Substitutions in a nanobody against a restriction endonuclease domain-containing protein

The target is a restriction endonuclease domain-containing protein from the Terrabacteria group.

Target sequence: MTSTLAYNVEKQLNFSSSHIDAKYIENVSNYKINNETIVVNPHMWDVFVGEPVRNIIPAFSSTILKDITIEKAQALIAIEVKDIINIGNILLEEGWFLLGDTIEDPPSSSDTSEILYPKNTPLWKSPQYDAGIVEIDPYYMTRQAKTPTQNQSFVVKLNLWFAPSYTNCFIHNKHDFIEIHTQIFGTGRMQKFKAQDYGTLYEDMLMSPGFTTYVPFCQVEENSKYIYPWHQYYADTDCIWMAIEYHPLTKADT

Starting nanobody, numbered sequentially along the chain: QLQLVESGGGLVQPGGSLRLSCEASGSGFSKGSMAWYRQAPGKQRELVAWISREGITYYADSVKGRFTISRDNAKNTVYLQMNSLRPEDTAIYYCAAKVKKGNYFTLHWGKGTPVTVSS

The predicted pose of the binder on its target:
């Protein structure tokens, strides 16, 4: 047995499969990446790659690495996409579901159309993994930095999404958490709109494998309120992406 | 318990057609997504087609344009129309449904129906 301080503690993510090998690695020290791997930094601290030339993976960003050693990190997410002949087989892994299957029909007397999430959206979700607690200054993370630093505890939750090519994944703007996204497979777009209307598109960010939306596009308000623009994911191809969700612990009594 | 019973398999020549049926019965069917899988000897089971309760479909690349999944909710039945069949489509075809169980979904399988494509 090693000392009480364990390095390179690997935790297999609950959506890991023969299609996508996914791990959360803690207390990273001289960790080898052998195969082509998407490496995500989910924390405020830089990830260090020491050789052949010292480099970093900045906070909340990602890259693709192969045949390299990660010198130091508090934690990282490692995603290896296997040679997948039929990517659709991932949809039938344990715990995957069509999001529309979880949406209840609204009561006929309901005054809110917002609960009418489109049940026809071809959008599948994996099991969600609880990666534990991190300390983050959410104002720094969203480029709203304040003095003094305002660190807050968050639970990090991870899941994959799948959508087939040419899917509009529903324009929405409500989240109770801070979210970033990593593209895993295929090419898609994170899109922003002035209203819940396709004709109001004003930002169209290309998502290619290994890219993370490293600045969350919400505004942080007091009491862990997050103001999002109208946005959606759009799939140019069959796509898999990872949601990295930061859930504030100060909401435990709601 | 949900029960899934496949039918319509058989022997067919290359270029031919078959229509598979899967009749669902029991509790749990009425609201879930359904799929067809296949498994050739010595191979892993693979997705062929998926259909939601509302009729959204997804197809494996190997069958796009040749196979059509459909459902009749009044009959609790899902279908797979297989056209332009090839020898590599030879497999046991399984009907599957994901059933919500609390906060997660479980996969329920039929017994399978064999399809052989050979001259």
């Amino acid at each position: 047995m090693t000392s009480t301080l364990a390095y390179n503690v690997e935790k297999q993510l609950n959506f890991s499969s023969s299609h996508i090998d996914a791990k959360y690695i803690e207390n990273v020290s001289n960790y080898k990446i052998n195969n082509e791997t998407i490496v995500v930094n989910p924390h405020m601290w830089d990830v260090f790659v020491g050789e052949p030339v010292r480099n970093i993976i900045p906070a909340f960003s990602s890259t693709i690495l192969k045949d390299i050693t990660i010198e130091k990190a508090q934690a990282l997410i490692a995603i290896e996409v296997k040679d997948i002949i039929n990517i659709g087989n991932i949809l039938l892994e344990e715990g995957w579901f069509l999001l529309g299957d979880t949406i209840e029909d609204p009561p006929s007397s309901s005054d809110t159309s917002e609960i009418l999430y489109p049940k026809n959206t071809p959008l599948w979700k994996s099991p969600q993994y609880d990666a534990g607690i991190v300390e983050i200054d959410p104002y720094y993370m969203t480029r709203q930095a304040k003095t003094p630093t305002q660190n807050q505890s968050f639970v990090v939750k991870l899941n994959l999404w799948f959508a087939p090519s040419y899917t509009n994944c529903f324009i929405h703007n409500k989240h109770d958490f801070i979210e970033i996204h990593t593209q895993i497979f295929g090419t898609g777009r994170m899109q922003k709109f002035k209203a819940q209307d396709y004709g109001t598109l004003y930002e169209d960010m290309l998502m290619s494998p290994g890219f993370t939306t490293y600045v969350p596009f919400c505004q942080v308000e007091e009491n862990s309120k997050y103001i999002y623009p109208w946005h959606q994911y759009y799939a140019d191809t069959d796509c898999i992406w990872m949601a990295i969700e930061y859930h504030p612990l100060t909401k435990a009594d709601t | 318990q949900l029960q899934l019973v496949e039918s319509g398999g058989g022997l067919v020549q290359p270029g031919g057609s078959l229509r598979l049926s899967c009749e669902a019965s029991g509790s749990g069917f009425s609201k879930g997504s359904m799929a067809w899988y296949r498994q050739a000897p010595g191979k892993q089971r693979e997705l062929v087609a998926w259909i939601s309760r509302e009729g959204i479909t997804y197809y494996a690349d190997s069958v796009k344009g040749r196979f059509t999944i459909s459902r009749d909710n009044a009959k609790n039945t899902v279908y797979l129309q297989m056209n332009s069949l090839r020898p590599e489509d030879t497999a046991i075809y399984y009907c599957a449904a994901k059933v919500k169980k609390g906060n997660y979904f479980t996969l329920h399988w039929g017994k399978g129906t064999p399809v052989t494509v050979s001259s």

All structures and outcomes here are computational predictions, and none comes from an assay.

The first design changes the nanobody's Lys101 to Glu, at a CDR3 position with no steady target contact. Predicted affinity falls, and the complex is no longer modelled with confidence. The substitution reverses a charge, but no direct contact explains the loss.

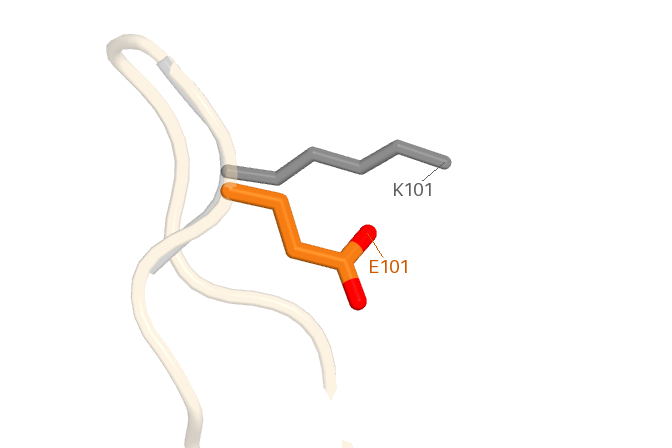
Lys101 to Glu, with the old side chain in gray and the new in orange; target residues, blue in close-ups, are too distant to appear. The close-ups each come from a single predicted structure, whose polar contacts are dashed; some don't hold up in repeat predictions, and the text doesn't count them.

Again from the starting sequence, Leu107 to Thr replaces a CDR3 residue that grazes target Leu92. This design scores below the start. It has no reliable pose, though the smaller, more polar threonine may be a poorer partner for the target leucine.

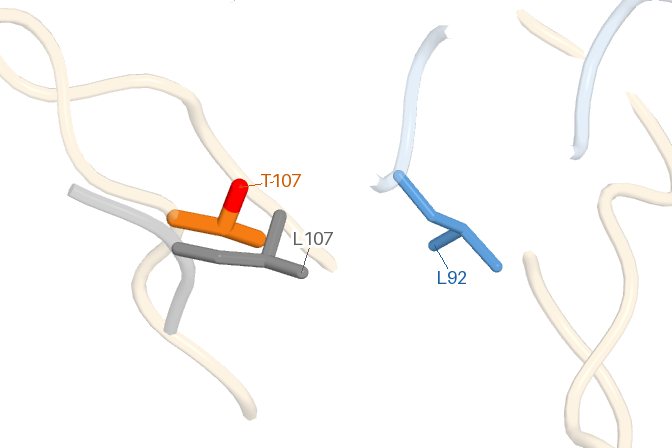
Leu107 to Thr, beside target Leu92.

In CDR2, Ser52 to Asn enlarges a residue in faint contact with target Leu98. Computed binding goes down, and the start remains the best design so far. The variant cannot be placed confidently, so a lack of room for the amide is only a possibility.

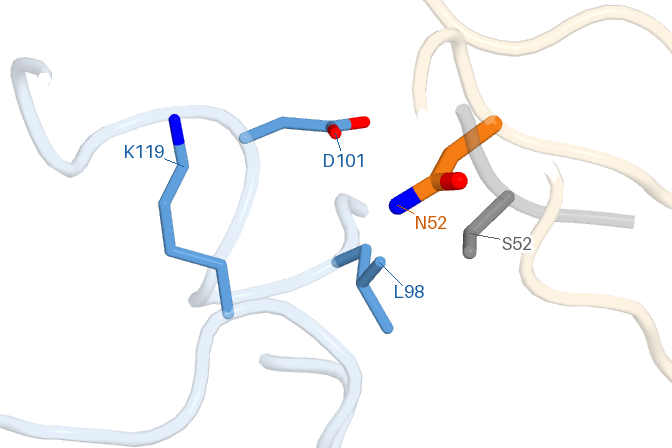
Ser52 to Asn, with target Leu98, Asp101 and Lys119.

Ile56 to Val removes one carbon from a CDR2 side chain lying against the target loop residues Asn120, Thr121 and Pro122. Predicted affinity rises sharply, and Val56 is carried forward. Valine keeps Asn120 and Pro122 and exchanges Thr121 for Leu98 and Trp124, while the nanobody's Leu47 gains contact with target Leu91. The shorter side chain probably lets the loop settle more closely against these hydrophobic residues.

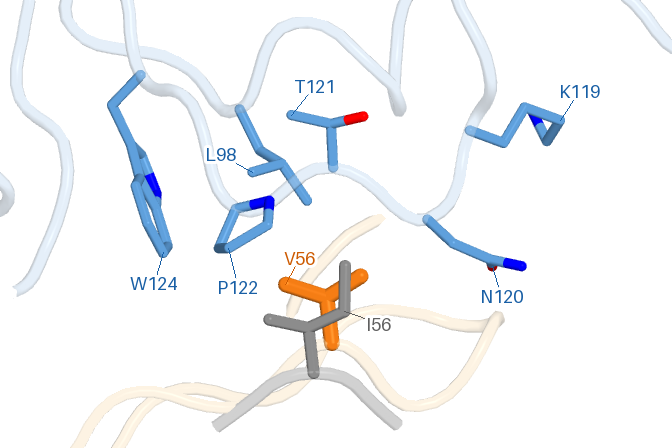
Ile56 to Val, among target Leu98, Asn120, Thr121, Pro122 and Trp124.

The next design combines Glu54 to Trp in CDR2 with Leu107 to Arg. Glu54 forms a salt bridge with target Lys119 but lies near the like-charged Asp101; Leu107 rests on target Leu92 and makes a backbone hydrogen bond to Glu94. The pair scores far below the Val56 design. Trp54 touches Asp101 and Lys119 but cannot form a salt bridge, and Arg107 hydrogen-bonds to the Leu92 backbone. The nanobody's Tyr58 gains contact with target Leu91, while its Phe105 loses a backbone hydrogen bond with target Gly95. The lost polar contacts may outweigh the gains, and either substitution could be responsible.

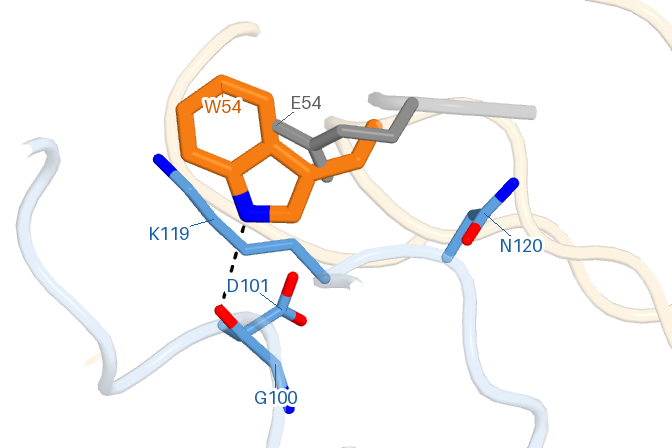
Glu54 to Trp, near target Asp101 and Lys119.

Ser33 to Asn alters a CDR1 residue that hydrogen-bonds to target Asp101 through both backbone and side chain. The change is predicted to be very harmful. Asn33 only brushes Asp101, and the nanobody's Leu47, Trp50 and Phe105 lose contacts with target Leu92, Leu91 and Gly95, respectively. Its Lys64 gains a hydrogen bond to target Ser165 and a salt bridge with Asp238, suggesting that the larger residue shifts the binder to a less favorable position.

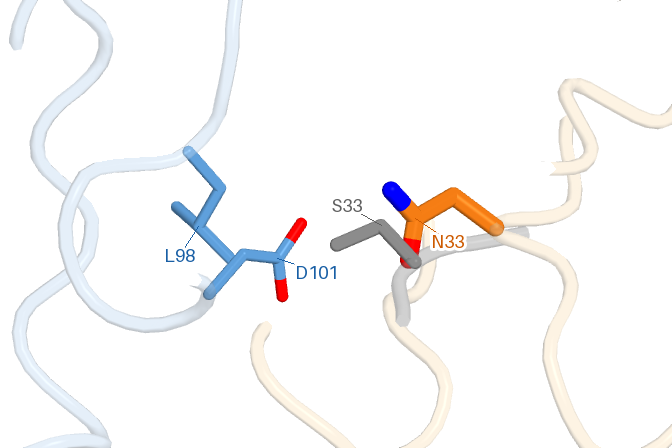
Ser33 to Asn, with target Leu98 and Asp101.

Ser33 to Arg replaces the same partner of target Asp101 with a long, positive side chain. Computed binding drops steeply, and no dependable pose emerges. Although its charge complements aspartate, arginine is probably too large for the site.

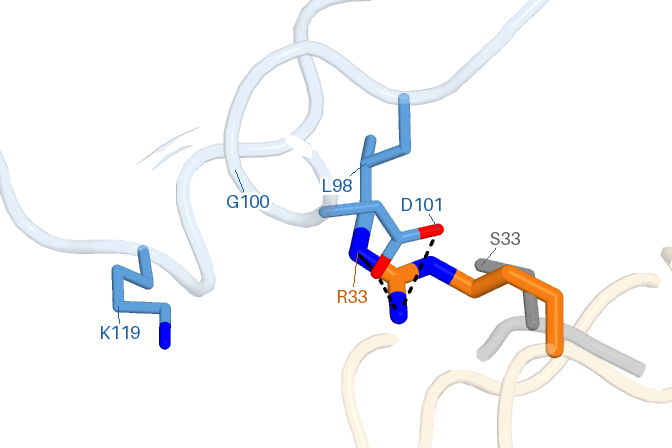
Ser33 to Arg, near target Leu98, Asp101 and Lys119.

Two CDR2 substitutions come together in Ser52 to Asp and Tyr58 to His. Ser52 lightly touches target Leu98 and Asp101, whereas Tyr58 sits against Gly88, Trp124, Phe162 and Pro164 and hydrogen-bonds to Asp238. The variant scores far below the best design so far, and its placement is uncertain. Asp52 might repel target Asp101 and histidine might underfill the tyrosine's site, but these effects cannot be separated.

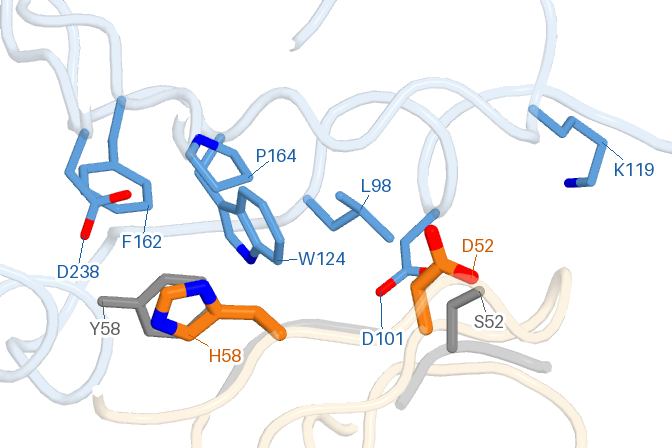
Tyr58 to His and Ser52 to Asp, laid onto the earlier design's pose, with target Asp101, Trp124, Phe162 and Asp238.

Val56 to Trp puts a large aromatic group where valine meets target Leu98, Asn120, Pro122 and Trp124. Predicted affinity falls greatly, leaving no trustworthy model of the complex. Since valine also outscores isoleucine, space here appears limited.

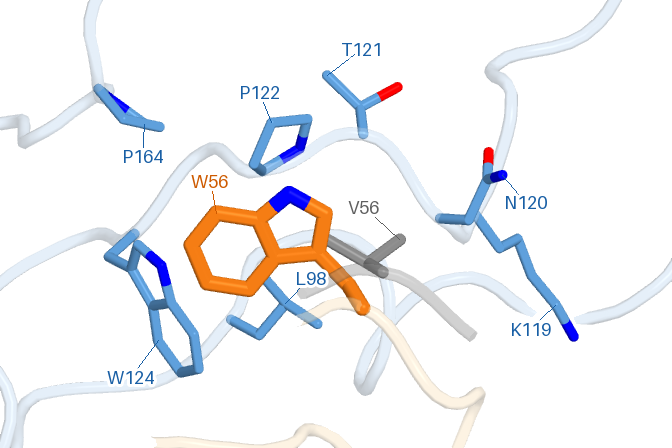
Val56 to Trp, among target Leu98, Asn120, Pro122 and Trp124.

In CDR1, Ser30 to Ile accompanies Ser33 to Val. Ser30 has no stable target contact, while Ser33 hydrogen-bonds to target Asp101. Together they are predicted to be strongly harmful. Ile30 finds no steady partner. Val33 keeps the backbone bond and touches target Leu98 and Trp124, but the nanobody's Val56 loses Leu98 and its Leu47 loses target Leu91. The missing hydroxyl at position 33 is a plausible cause, although Ile30 may contribute.

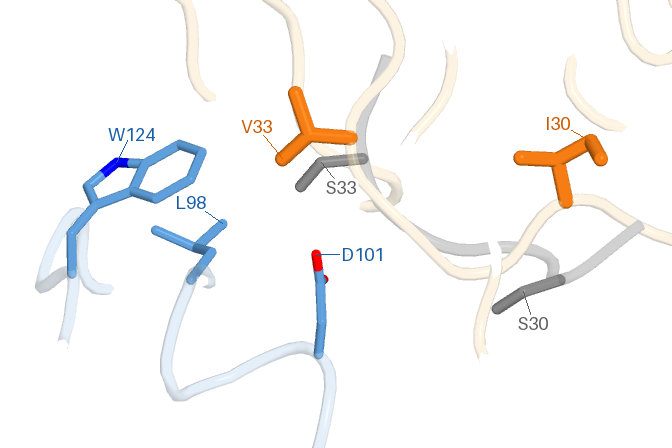
Ser33 to Val and Ser30 to Ile, with target Leu98, Asp101 and Trp124.

Another CDR1 design pairs Gly32 to His with Ser33 to Asn. The glycine just reaches target Asp101, the serine's hydrogen-bond partner. Computed binding goes far down. His32 makes no lasting contact, but Asn33 now hydrogen-bonds to Asp101, and the nanobody's Arg53 and Lys64 form salt bridges with target Asp101 and Asp238. As with Asn33 alone, Leu47 and Trp50 lose their packing against target Leu92 and Leu91, which the added polar contacts apparently cannot replace.

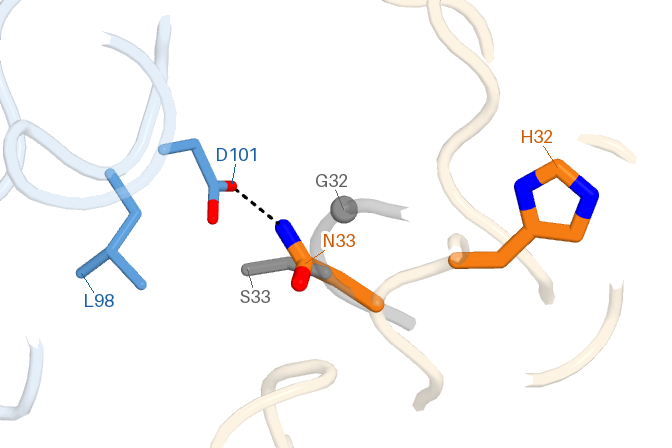
Ser33 to Asn and Gly32 to His, beside target Leu98 and Asp101.

Gly32 to Ser is combined with Arg53 to Tyr in CDR2; the old residues make only marginal contact with target Asp101 and Asp105, respectively. The pair is predicted to be helpful, and both join Val56 in the best design so far. Neither new residue holds a steady target contact. The nanobody's Glu54 no longer lies near target Asp101, and Ser33 loses its backbone bond to that aspartate while keeping the side-chain bond. Repulsion may be eased, but Glu54 now lies near target Asp105, so the contacts do not clearly explain the gain or assign it to either substitution.

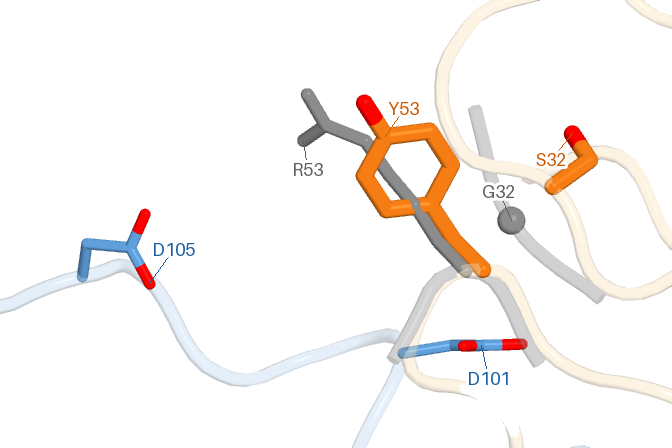
Arg53 to Tyr and Gly32 to Ser, with target Asp101 and Asp105.

On this background, Tyr58 to Leu is paired with Lys98 to Trp in CDR3. Tyr58 occupies the site around target Phe162 and Asp238, while Lys98 lies against target Leu92 and hydrogen-bonds to the backbones of Leu91, Glu93 and Trp96. Predicted affinity falls sharply, and the pose becomes unreliable. Leucine lacks the tyrosine's ring and hydroxyl, and tryptophan cannot bridge backbone carbonyls as lysine does, so either loss could matter.

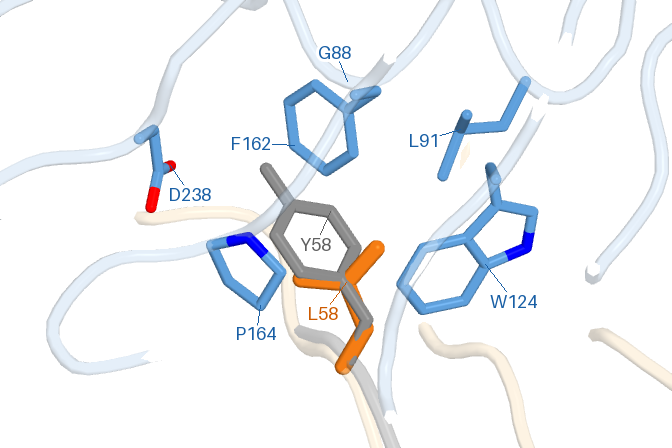
Tyr58 to Leu, laid onto the earlier design's pose, with target Trp124, Phe162, Pro164 and Asp238.

Glu54 to Asp shortens the salt-bridge partner of target Lys119, and the accompanying Tyr58 to Arg replaces the ring against target Trp124, Phe162 and Pro164. This design scores far below the best design so far, with no confidently modelled complex. Aspartate may reach the lysine less easily, or arginine may be ill suited to a largely hydrophobic patch.

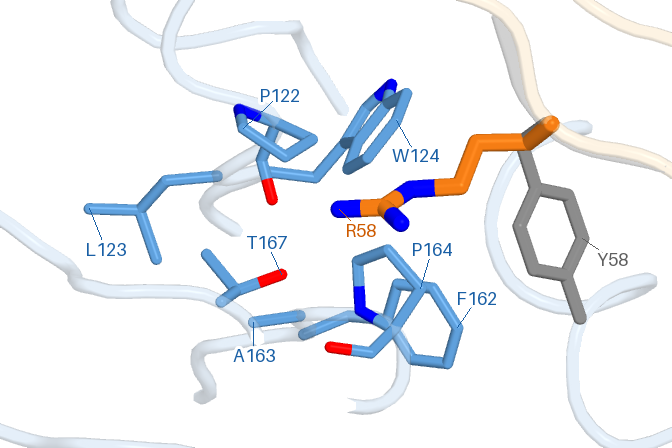
Tyr58 to Arg, laid onto the earlier design's pose, near target Trp124, Phe162 and Pro164.

Trp50 to Ala in CDR2 comes with Leu107 to Lys. Trp50 presses against target Leu91 and Trp124, and Leu107 makes a backbone hydrogen bond to target Glu94. Computed binding goes down heavily, and the new contacts cannot be assigned with confidence. Removing the indole probably leaves a gap, though the lysine may share responsibility.

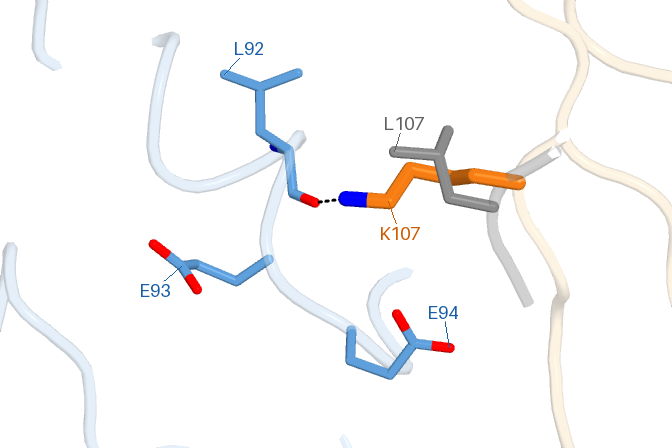
Leu107 to Lys, beside target Leu92, Glu93 and Glu94.

The best design overall carries Gly32 to Ser, Arg53 to Tyr and Ile56 to Val. It scores far above the start, and its interface is predicted with confidence.

Final sequence: QLQLVESGGGLVQPGGSLRLSCEASGSGFSKSSMAWYRQAPGKQRELVAWISYEGVTYYADSVKGRFTISRDNAKNTVYLQMNSLRPEDTAIYYCAAKVKKGNYFTLHWGKGTPVTVSS

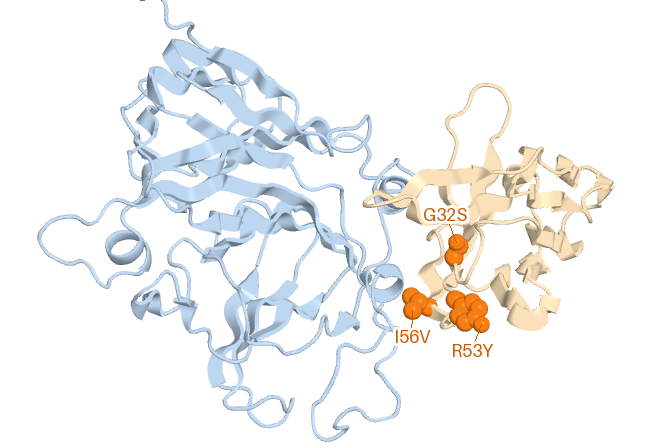
The final complex, with the target in pale blue, the nanobody in pale orange and side chains that differ from the start as orange spheres.

The predictions favor closely fitted hydrophobic packing supported by specific polar contacts. On the nanobody, position 56 does best with a compact valine against target Leu98, Pro122 and Trp124, and position 33 with a small serine hydrogen-bonded to target Asp101. Framework residues Tyr37, Arg45 and Leu47 gather around target Leu92, and Phe105 covers target Phe97, Asp101 and Thr102. Ser32 and Tyr53 are favored as a pair.

The predictions also support keeping the aromatic Trp50 and Tyr58 beside target Trp124, the acidic Glu54 opposite target Lys119, and Lys98 against the target backbone, although each is replaced only alongside another substitution. They disfavor larger residues at nanobody positions 33, 52 and 56, threonine in place of Leu107, and charge reversal at Lys101, as well as designs that gain salt bridges while giving up packing against target Leu91 and Leu92.